# A nanobody against a bacterial DUF3303 protein

The starting design was a 118-residue nanobody (VHH) that lay across helices and a strand of its target, a bacterial DUF3303 domain-containing protein. All structures and binding effects described here were predicted, and none was measured.

Target sequence: MLFVVLCNAKGGTSKERTERRMTWKAPEGTKLIGEYWLTNEYPNVVQIIEADNVQLMLNAISDWDDFFDISIYPAITAEEGMKNIQEMMK

Starting nanobody: QVQLQESGGGLVQPGGSLRLSCAASGSIGSISGSGWYRQVPGKERELVATIRLLDKTHFADSARGRFTISRGNAKNTVYLQMNNLKPEDTAVYYCWSTILLLRRRSTWGQGTQVTVSS

Folding the sequences together gives this model.
Amino acid sequence: MLFVVLCNAKGGTSKERTERRMTWKAPEGTKLIGEYWLTNEYPNVVQIIEADNVQLMLNAISDWDDFFDISIYPAITAEEGMKNIQEMMK
Amino acid sequence: QVQLQESGGGLVQPGGSLRLSCAASGSIGSISGSGWYRQVPGKERELVATIRLLDKTHFADSARGRFTISRGNAKNTVYLQMNNLKPEDTAVYYCWSTILLLRRRSTWGQGTQVTVSS
Repeated sequence: MLFVVLCNAKGGTSKERTERRMTWKAPEGTKLIGEYWLTNEYPNVVQIIEADNVQLMLNAISDWDDFFDISIYPAITAEEGMKNIQEMMK
Repeated sequence: QVQLQESGGGLVQPGGSLRLSCAASGSIGSISGSGWYRQVPGKERELVATIRLLDKTHFADSARGRFTISRGNAKNTVYLQMNNLKPEDTAVYYCWSTILLLRRRSTWGQGTQVTVSS
């Protein structure tokens, strides 16, 4: 399952966020597909995470619940979306 | 909606101890993250301690070794045990909590005053 994760940093956590990120690894059953650090005010970070189920994805991002307000969106790729549309048109 | 109520602040002498409590109420899912900030007037809020899923913790350098953070049995209350308090620990202490949902937004308490002086 694929998820888009939007992270809004809590104030005064820049040092702590950076230090934890340097050693953090995505938990087993999850895969970090992409991660983008935005120069905008919010969101500060966007992650694309693949996880075997919703609970594993929630556990993976819980490592960051103290430093970020987090929004999670189930997603599909454009390729998957196009396949689904083509199947419906049969 | 979640509401937070801090308690346990007060006046204490240097070297003393205080235990702050943060109780959550209202429409609650599971709480995934909680913690404490403190603020001295005219300064930005400073992180003190955090606790997150699986009871993983983090402490600011100024708190490490003196403070501990824990959850109550029902996990709707978070405690900050502050030992060996110093005048520099004088501040308003704010708790926050995050609900374990897809859109995880923090809620903040109104603060409790801690004053460390002889």

Residues are numbered sequentially along each chain, not by an antibody scheme. The nanobody's CDR1 and CDR2 faced an acidic patch: Ser32 hydrogen-bonded to target Asp65, Thr50 and Arg52 engaged target Asp66, and Lys56 paired with target Asp63. In CDR3, Leu102, Arg104 and Ser106 made backbone hydrogen bonds along the target strand, to Ile72, Ile70 and Asp69 respectively.

Each step introduced mutations into the parent sequence, the best nanobody up to that point, and was compared with it.

## CDR3 and the target strand

Step 1 combined Leu53Ala with Ser106Lys, and computed binding went down. Leu53 had rested against target Ser62, while Ser106 had hydrogen-bonded to target Lys10 and Asp69. The variant could not be placed reliably. Alanine offers less surface, and the new lysine may have been repelled by target Lys10.

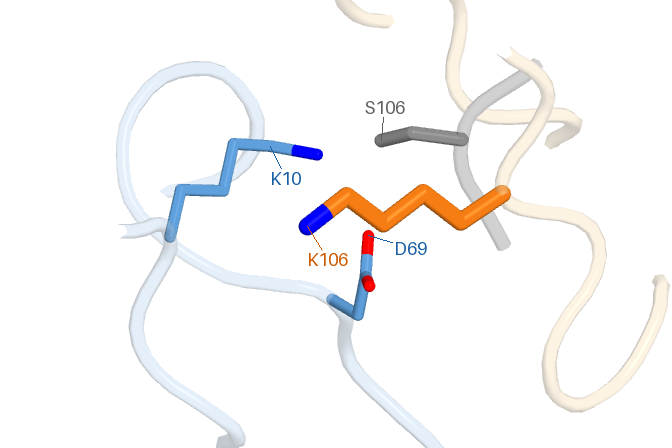
Ser106Lys beside target Lys10 and Asp69, with the old side chain gray, the new one orange and target residues blue. Throughout, dashed lines are the polar contacts of just the one model drawn; the text follows the consensus of the predictions, so the two can differ.

With Arg104Asp and Ser106Gly in step 2, predicted affinity was about unchanged. Asp104 kept none of the arginine's contacts, including its salt bridge to target Asp65, and Gly106 retained only the backbone bond to target Asp69. New backbone hydrogen bonds from binder Leu53 and Leu54 to target Asp65 and Ser62 may have compensated. The parent sequence was kept.

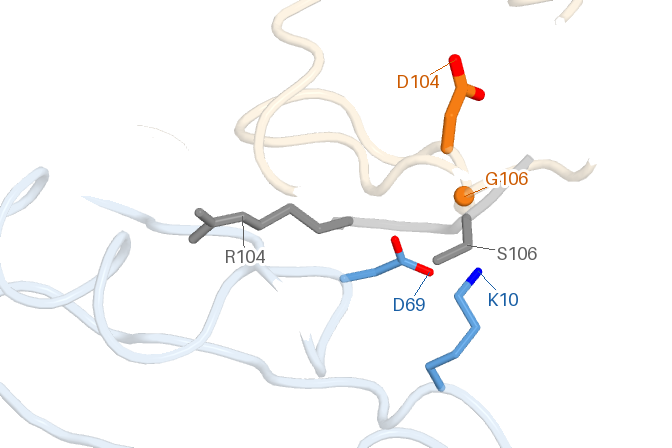
Arg104Asp and Ser106Gly with target Lys10 and Asp69, the earlier binder superimposed on the new pose.

Thr50Gln and Leu102Tyr made step 3 a much poorer predicted binder, with no dependable binding mode. Thr50 had hydrogen-bonded to target Asp66, and Leu102 had lain against target Ile72. Both replacements are larger and may have fitted these sites badly.

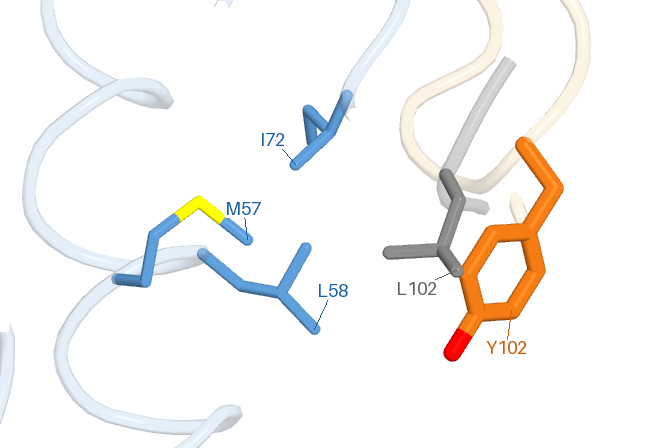
Leu102Tyr near target Met57, Leu58 and Ile72, with the variant superimposed on the earlier pose.

Step 4, Ser32Thr with Arg104Lys, ranked lower. Both original residues had bonded to target Asp65. Although the mutations preserved a hydroxyl and a positive charge, the variant's position was uncertain, suggesting that matching functional groups was not enough.

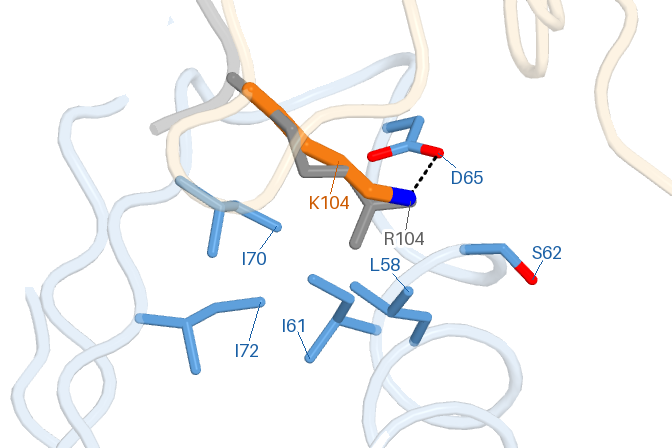
Arg104Lys among target Leu58, Ile61, Ser62, Asp65, Ile70 and Ile72.

Step 5 introduced Leu53Trp, Arg104Tyr and Arg105Trp, and predicted affinity decreased. Large rings replaced side chains that had met target Ser62, lain across target Ile61 and Ile70, and grazed target Asp69, respectively. Crowding was possible, but no trustworthy pose emerged to show it.

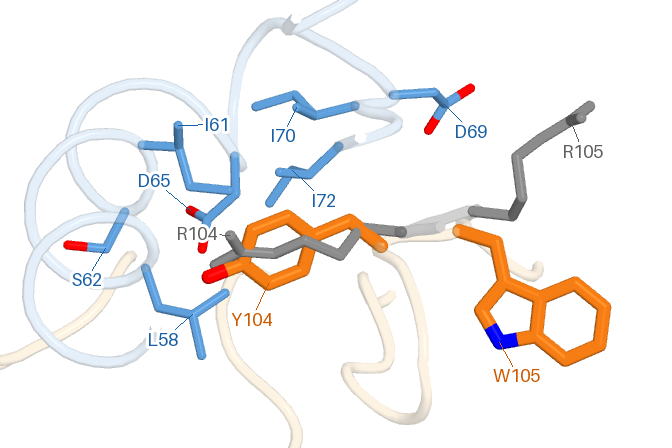
Arg104Tyr and Arg105Trp near target Ile61, Asp65, Asp69 and Ile70.

## The surface around target Ser62, Asp65 and Asp66

Gly33Ala and Leu53Phe were paired in step 6, and computed binding went up. Gly33 had only brushed target Asp65, whereas alanine settled against it. Phe53 maintained the contact with target Ser62, and binder Arg52 gained a salt bridge to target Asp63. A closer fit over this helix plausibly helped, and both mutations entered the parent sequence.

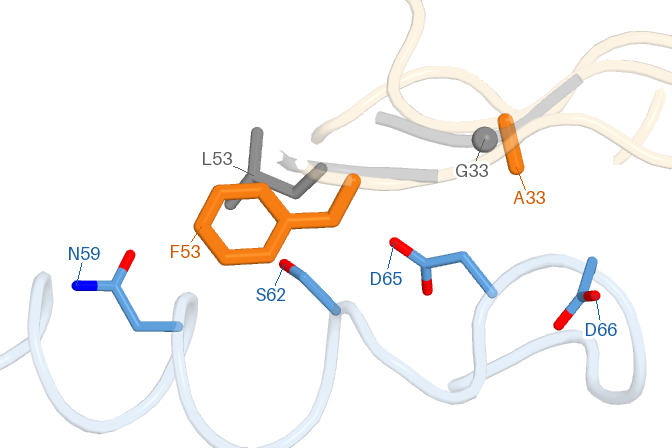
Leu53Phe and Gly33Ala with target Asn59, Ser62, Asp65 and Asp66.

Step 7, carrying Thr50His, Trp96Gln and Arg104Val, ranked far lower and had no well-defined pose. Thr50 and Trp96 had both contacted target Asp66, with the tryptophan also covering target Lys10. Valine could not reproduce the salt bridge from Arg104 to target Asp65, although step 2 had shown that this bridge was not always needed.

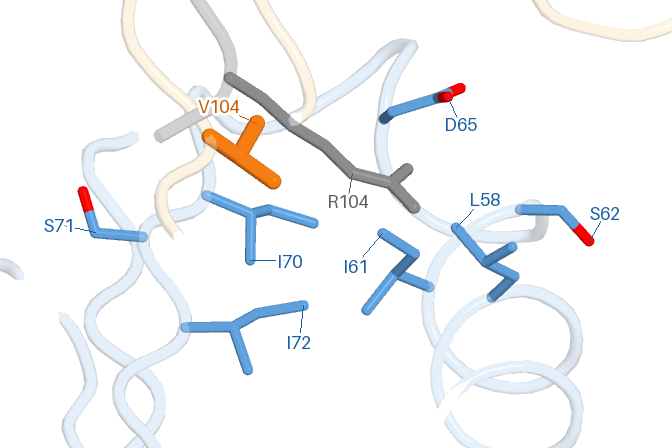
Arg104Val near target Ile61, Ser62, Asp65 and Ile70.

After Leu102Ser, Arg103Tyr and Ser106Asn in step 8, the nanobody was expected to be a much weaker binder. Arg103 had made only glancing contacts, but Leu102 and Ser106 had held the target strand at Ile72 and Asp69. The pose became unreliable, perhaps because serine offered target Ile72 little hydrophobic surface.

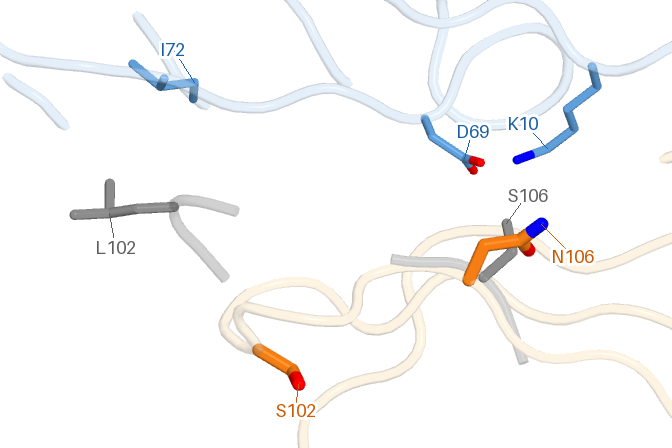
Ser106Asn and Leu102Ser with target Lys10, Asp69 and Ile72.

Predicted affinity decreased sharply with Thr50Glu and Leu102Lys in step 9, and no clear binding mode remained. Glutamate brought a like charge to the site facing target Asp66, while lysine put a charge where leucine had met the nonpolar target Ile72. Either mismatch could have contributed.

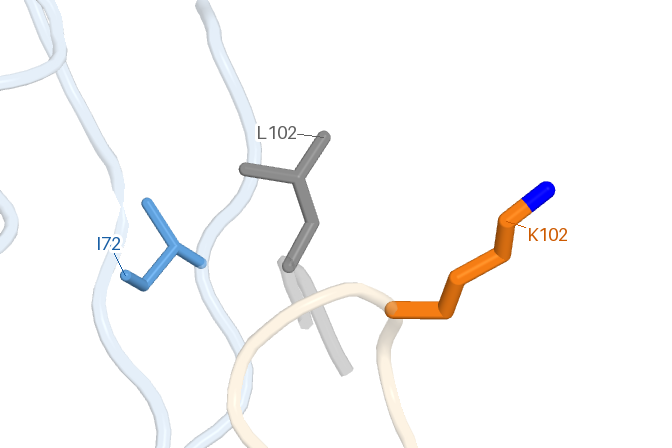
Leu102Lys beside target Ile72, with the variant superimposed on the earlier pose.

Step 10 combined Ser32Arg, Phe53Tyr and Ser106Arg and was a far poorer predicted binder, with an unresolved position. The two serines had made short-reach hydrogen bonds, to target Asp65 and to target Lys10 and Asp69, and arginine may have been too long despite the nearby acids. Any effect of the added hydroxyl near target Ser62 could not be separated.

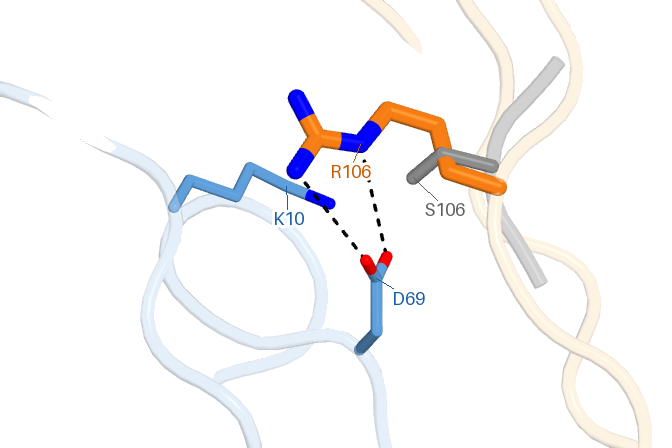
Ser106Arg beside target Lys10 and Asp69.

## Target Leu58, Asp69 and the acidic patch

In step 11, Leu100Phe and Arg105Ile increased predicted affinity. The old side chains had only skimmed target Leu58 and Asp69, and their replacements lay against those respective residues. Binder Phe53 also reached target Asn59, and binder Arg103 hydrogen-bonded to target Ser71. Fuller packing probably helped, and both mutations were carried forward.

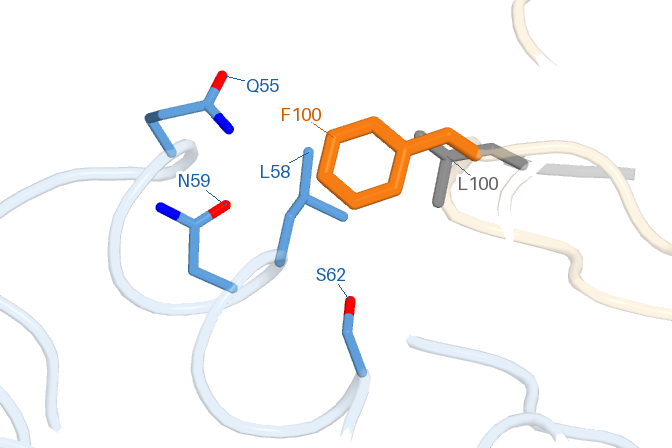
Leu100Phe with target Gln55, Leu58, Asn59 and Ser62.

Computed binding went down steeply with Trp96Asp and Leu101Met in step 12, leaving no credible pose. Leu101 had scarcely reached target Leu58, whereas Trp96 had covered target Lys10 and Asp66. Removing that broad ring and adding an acid near the acidic patch was the likelier cause.

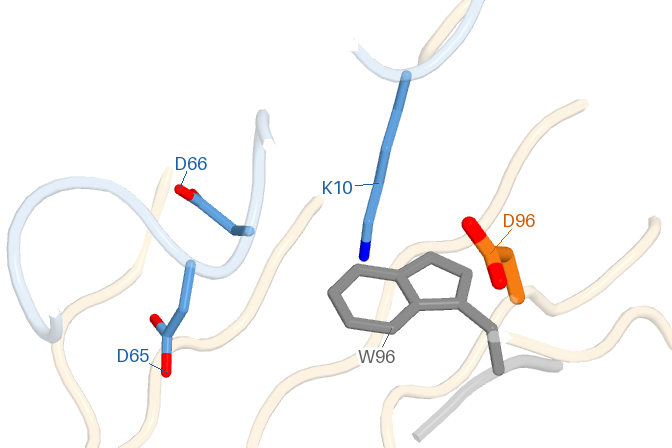
Trp96Asp near target Lys10, Asp65 and Asp66.

Step 13, comprising Thr50Lys, His58Trp and Trp96Lys, ranked much lower and could not be positioned with confidence. His58 had rested on target Glu16 and Phe67, and the other two residues on target Asp66. The lysines complemented that aspartate in charge, so the result suggested that shape mattered too.

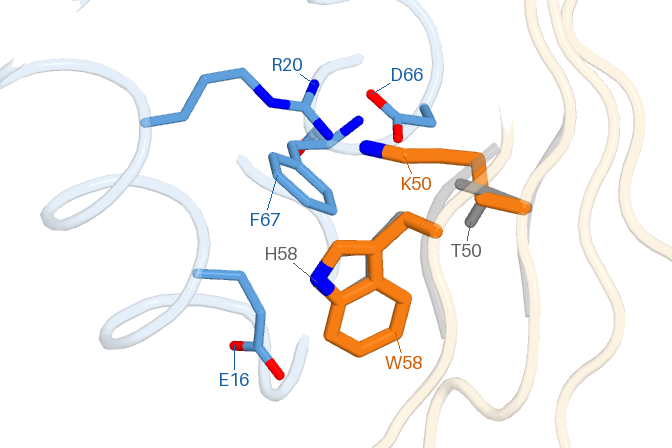
Thr50Lys and His58Trp with target Glu16, Arg20, Asp66 and Phe67, the variant superimposed on the earlier pose.

The step 14 variant, with Ser32His, Thr50His and Phe53Ile, was expected to be a far weaker binder, and its pose was uncertain. Rings replaced the small hydrogen-bonding partners of target Asp65 and Asp66, while the flat phenyl group over target Asn59 and Ser62 became a branched chain. Each change could have disturbed the fit.

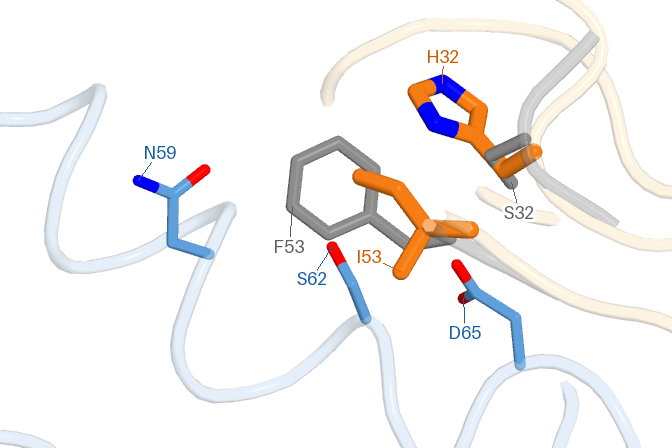
Phe53Ile and Ser32His near target Asn59, Ser62 and Asp65.

## CDR1 and the tip of CDR3

Step 15 brought Ser32Asn, Phe100Leu and Leu101Gly, and gave a better predicted binder. Asn32 preserved the hydrogen bond to target Asp65, but Leu100 lost the contact with target Leu58, and Gly101 merely grazed target Ile72. These contacts did not explain the gain, although glycine may have eased the loop's turn. The variant became the parent sequence, with position 100 back at its original leucine.

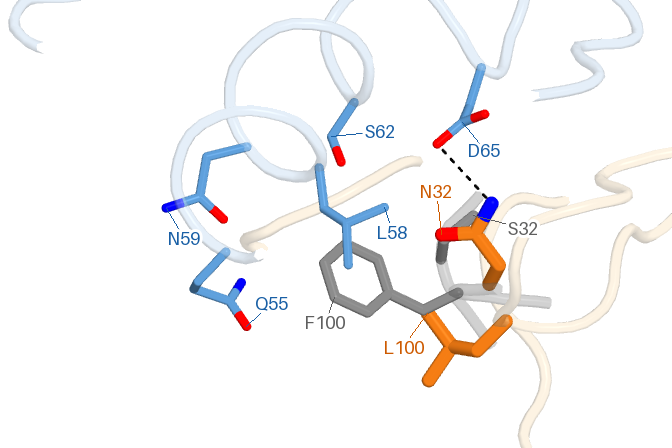
Phe100Leu and Ser32Asn with target Leu58, Asn59, Ser62 and Asp65.

Asn32Ser and Leu54Asn lowered computed binding in step 16. Either residue at position 32 hydrogen-bonded to target Asp65, and neither residue at 54 made a lasting contact. Binder Arg104 even gained contacts with target Leu58, so the interface offered no clear explanation.

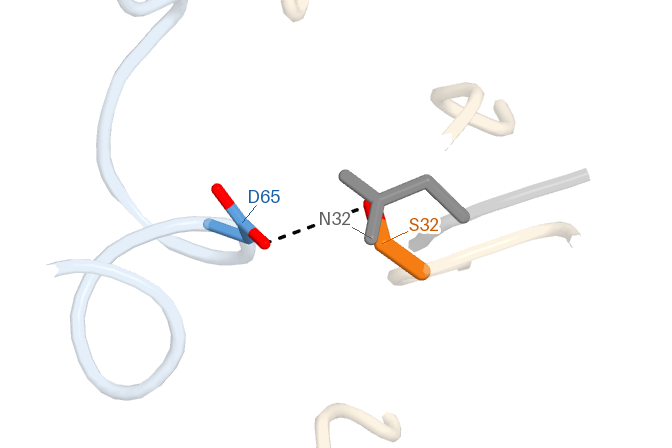
Asn32Ser beside target Asp65.

Step 17 introduced Gly101Tyr and Arg104Tyr, and predicted affinity decreased greatly. Gly101 had sat just within reach of target Ile72, while Arg104 had spanned target Ile61, Asp65 and Ile70. No reliable pose was found, possibly because the added rings hindered the loop's approach to the strand.

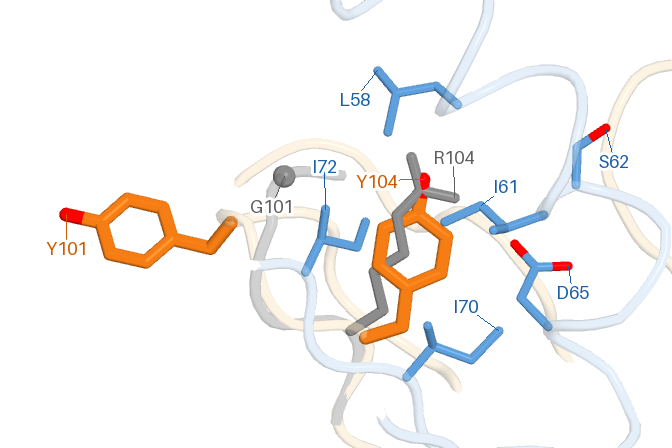
Arg104Tyr and Gly101Tyr near target Ile61, Asp65, Ile70 and Ile72.

## CDR2 and the base of CDR3

With Phe53Asp and Ile105Phe, step 18 ranked far lower. Phe105 still lay against target Asp69, but Asp53 nearly lost touch with target Ser62. New contacts from binder Asn32, Ala33 and Thr98 did not make up the difference. Exchanging a ring for a negative charge beside the acidic patch was probably unfavorable.

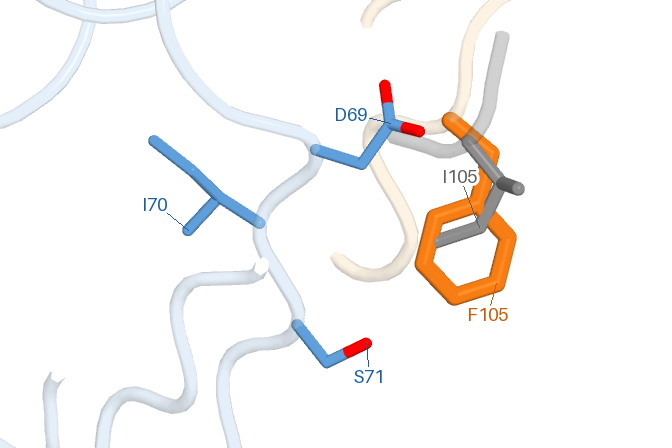
Ile105Phe with target Asp69, Ile70 and Ser71.

Arg52Lys and Ser106Gly produced a much poorer predicted binder in step 19. Lys52 kept the salt bridge to target Asp66, but lost the one to target Asp63 and the packing against both. Gly106 again retained only its backbone bond, and binder Tyr37 shifted from target Gly11 to target Asp66. Since Ser106Gly had been tolerated in step 2, albeit in another background, losing arginine's broad guanidinium group was the more likely cause.

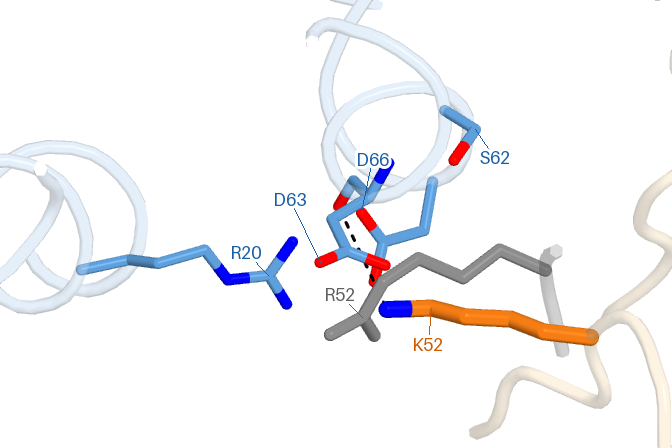
Arg52Lys with target Arg20, Ser62, Asp63 and Asp66.

## The resulting interface

The best design overall came from step 15 and differed from the start by Ser32Asn, Gly33Ala, Leu53Phe, Leu101Gly and Arg105Ile. It ranked far higher than the starting nanobody, and its interface was predicted with confidence.

Final nanobody: QVQLQESGGGLVQPGGSLRLSCAASGSIGSINASGWYRQVPGKERELVATIRFLDKTHFADSARGRFTISRGNAKNTVYLQMNNLKPEDTAVYYCWSTILGLRRISTWGQGTQVTVSS

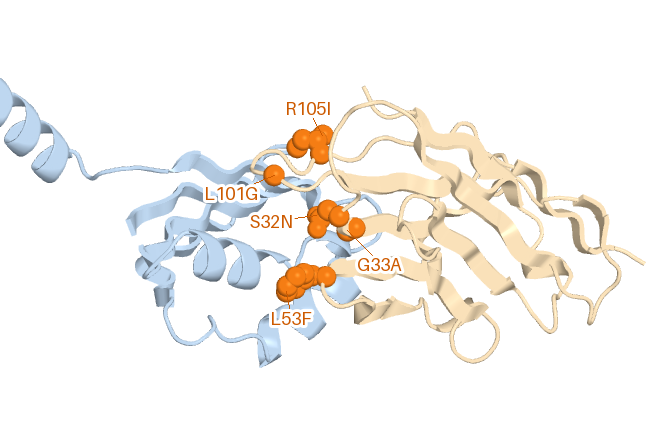
The final complex, with the target pale blue, the binder pale orange and side chains that differ from the start as orange spheres.

## What the predictions favored for this target

At the acidic patch, the predictions favored a binder with Arg52 bridging target Asp63 and Asp66, Lys56 beside target Asp63, and compact hydrogen-bonding residues at 32 and 50, namely asparagine and threonine. Ala33 against target Asp65, Phe53 over target Ser62 and Trp96 across target Lys10 and Asp66 supplied the surrounding packing.

Along the target strand, they favored backbone pairing through binder positions 102, 104 and 106, with leucine against target Ile72, isoleucine at 105 against target Asp69, and a small residue at 106. Arg104 was retained, although its contacts could apparently be offset elsewhere.

The changes to avoid were larger side chains at binder positions 50 and 106, replacement of Trp96, Leu102 or Arg52, and acids facing the acidic patch at 50, 53 or 96. Even added positive charge fared poorly in the predictions when it displaced a close-fitting residue. Because every step changed several residues, these preferences remain inferences from combinations.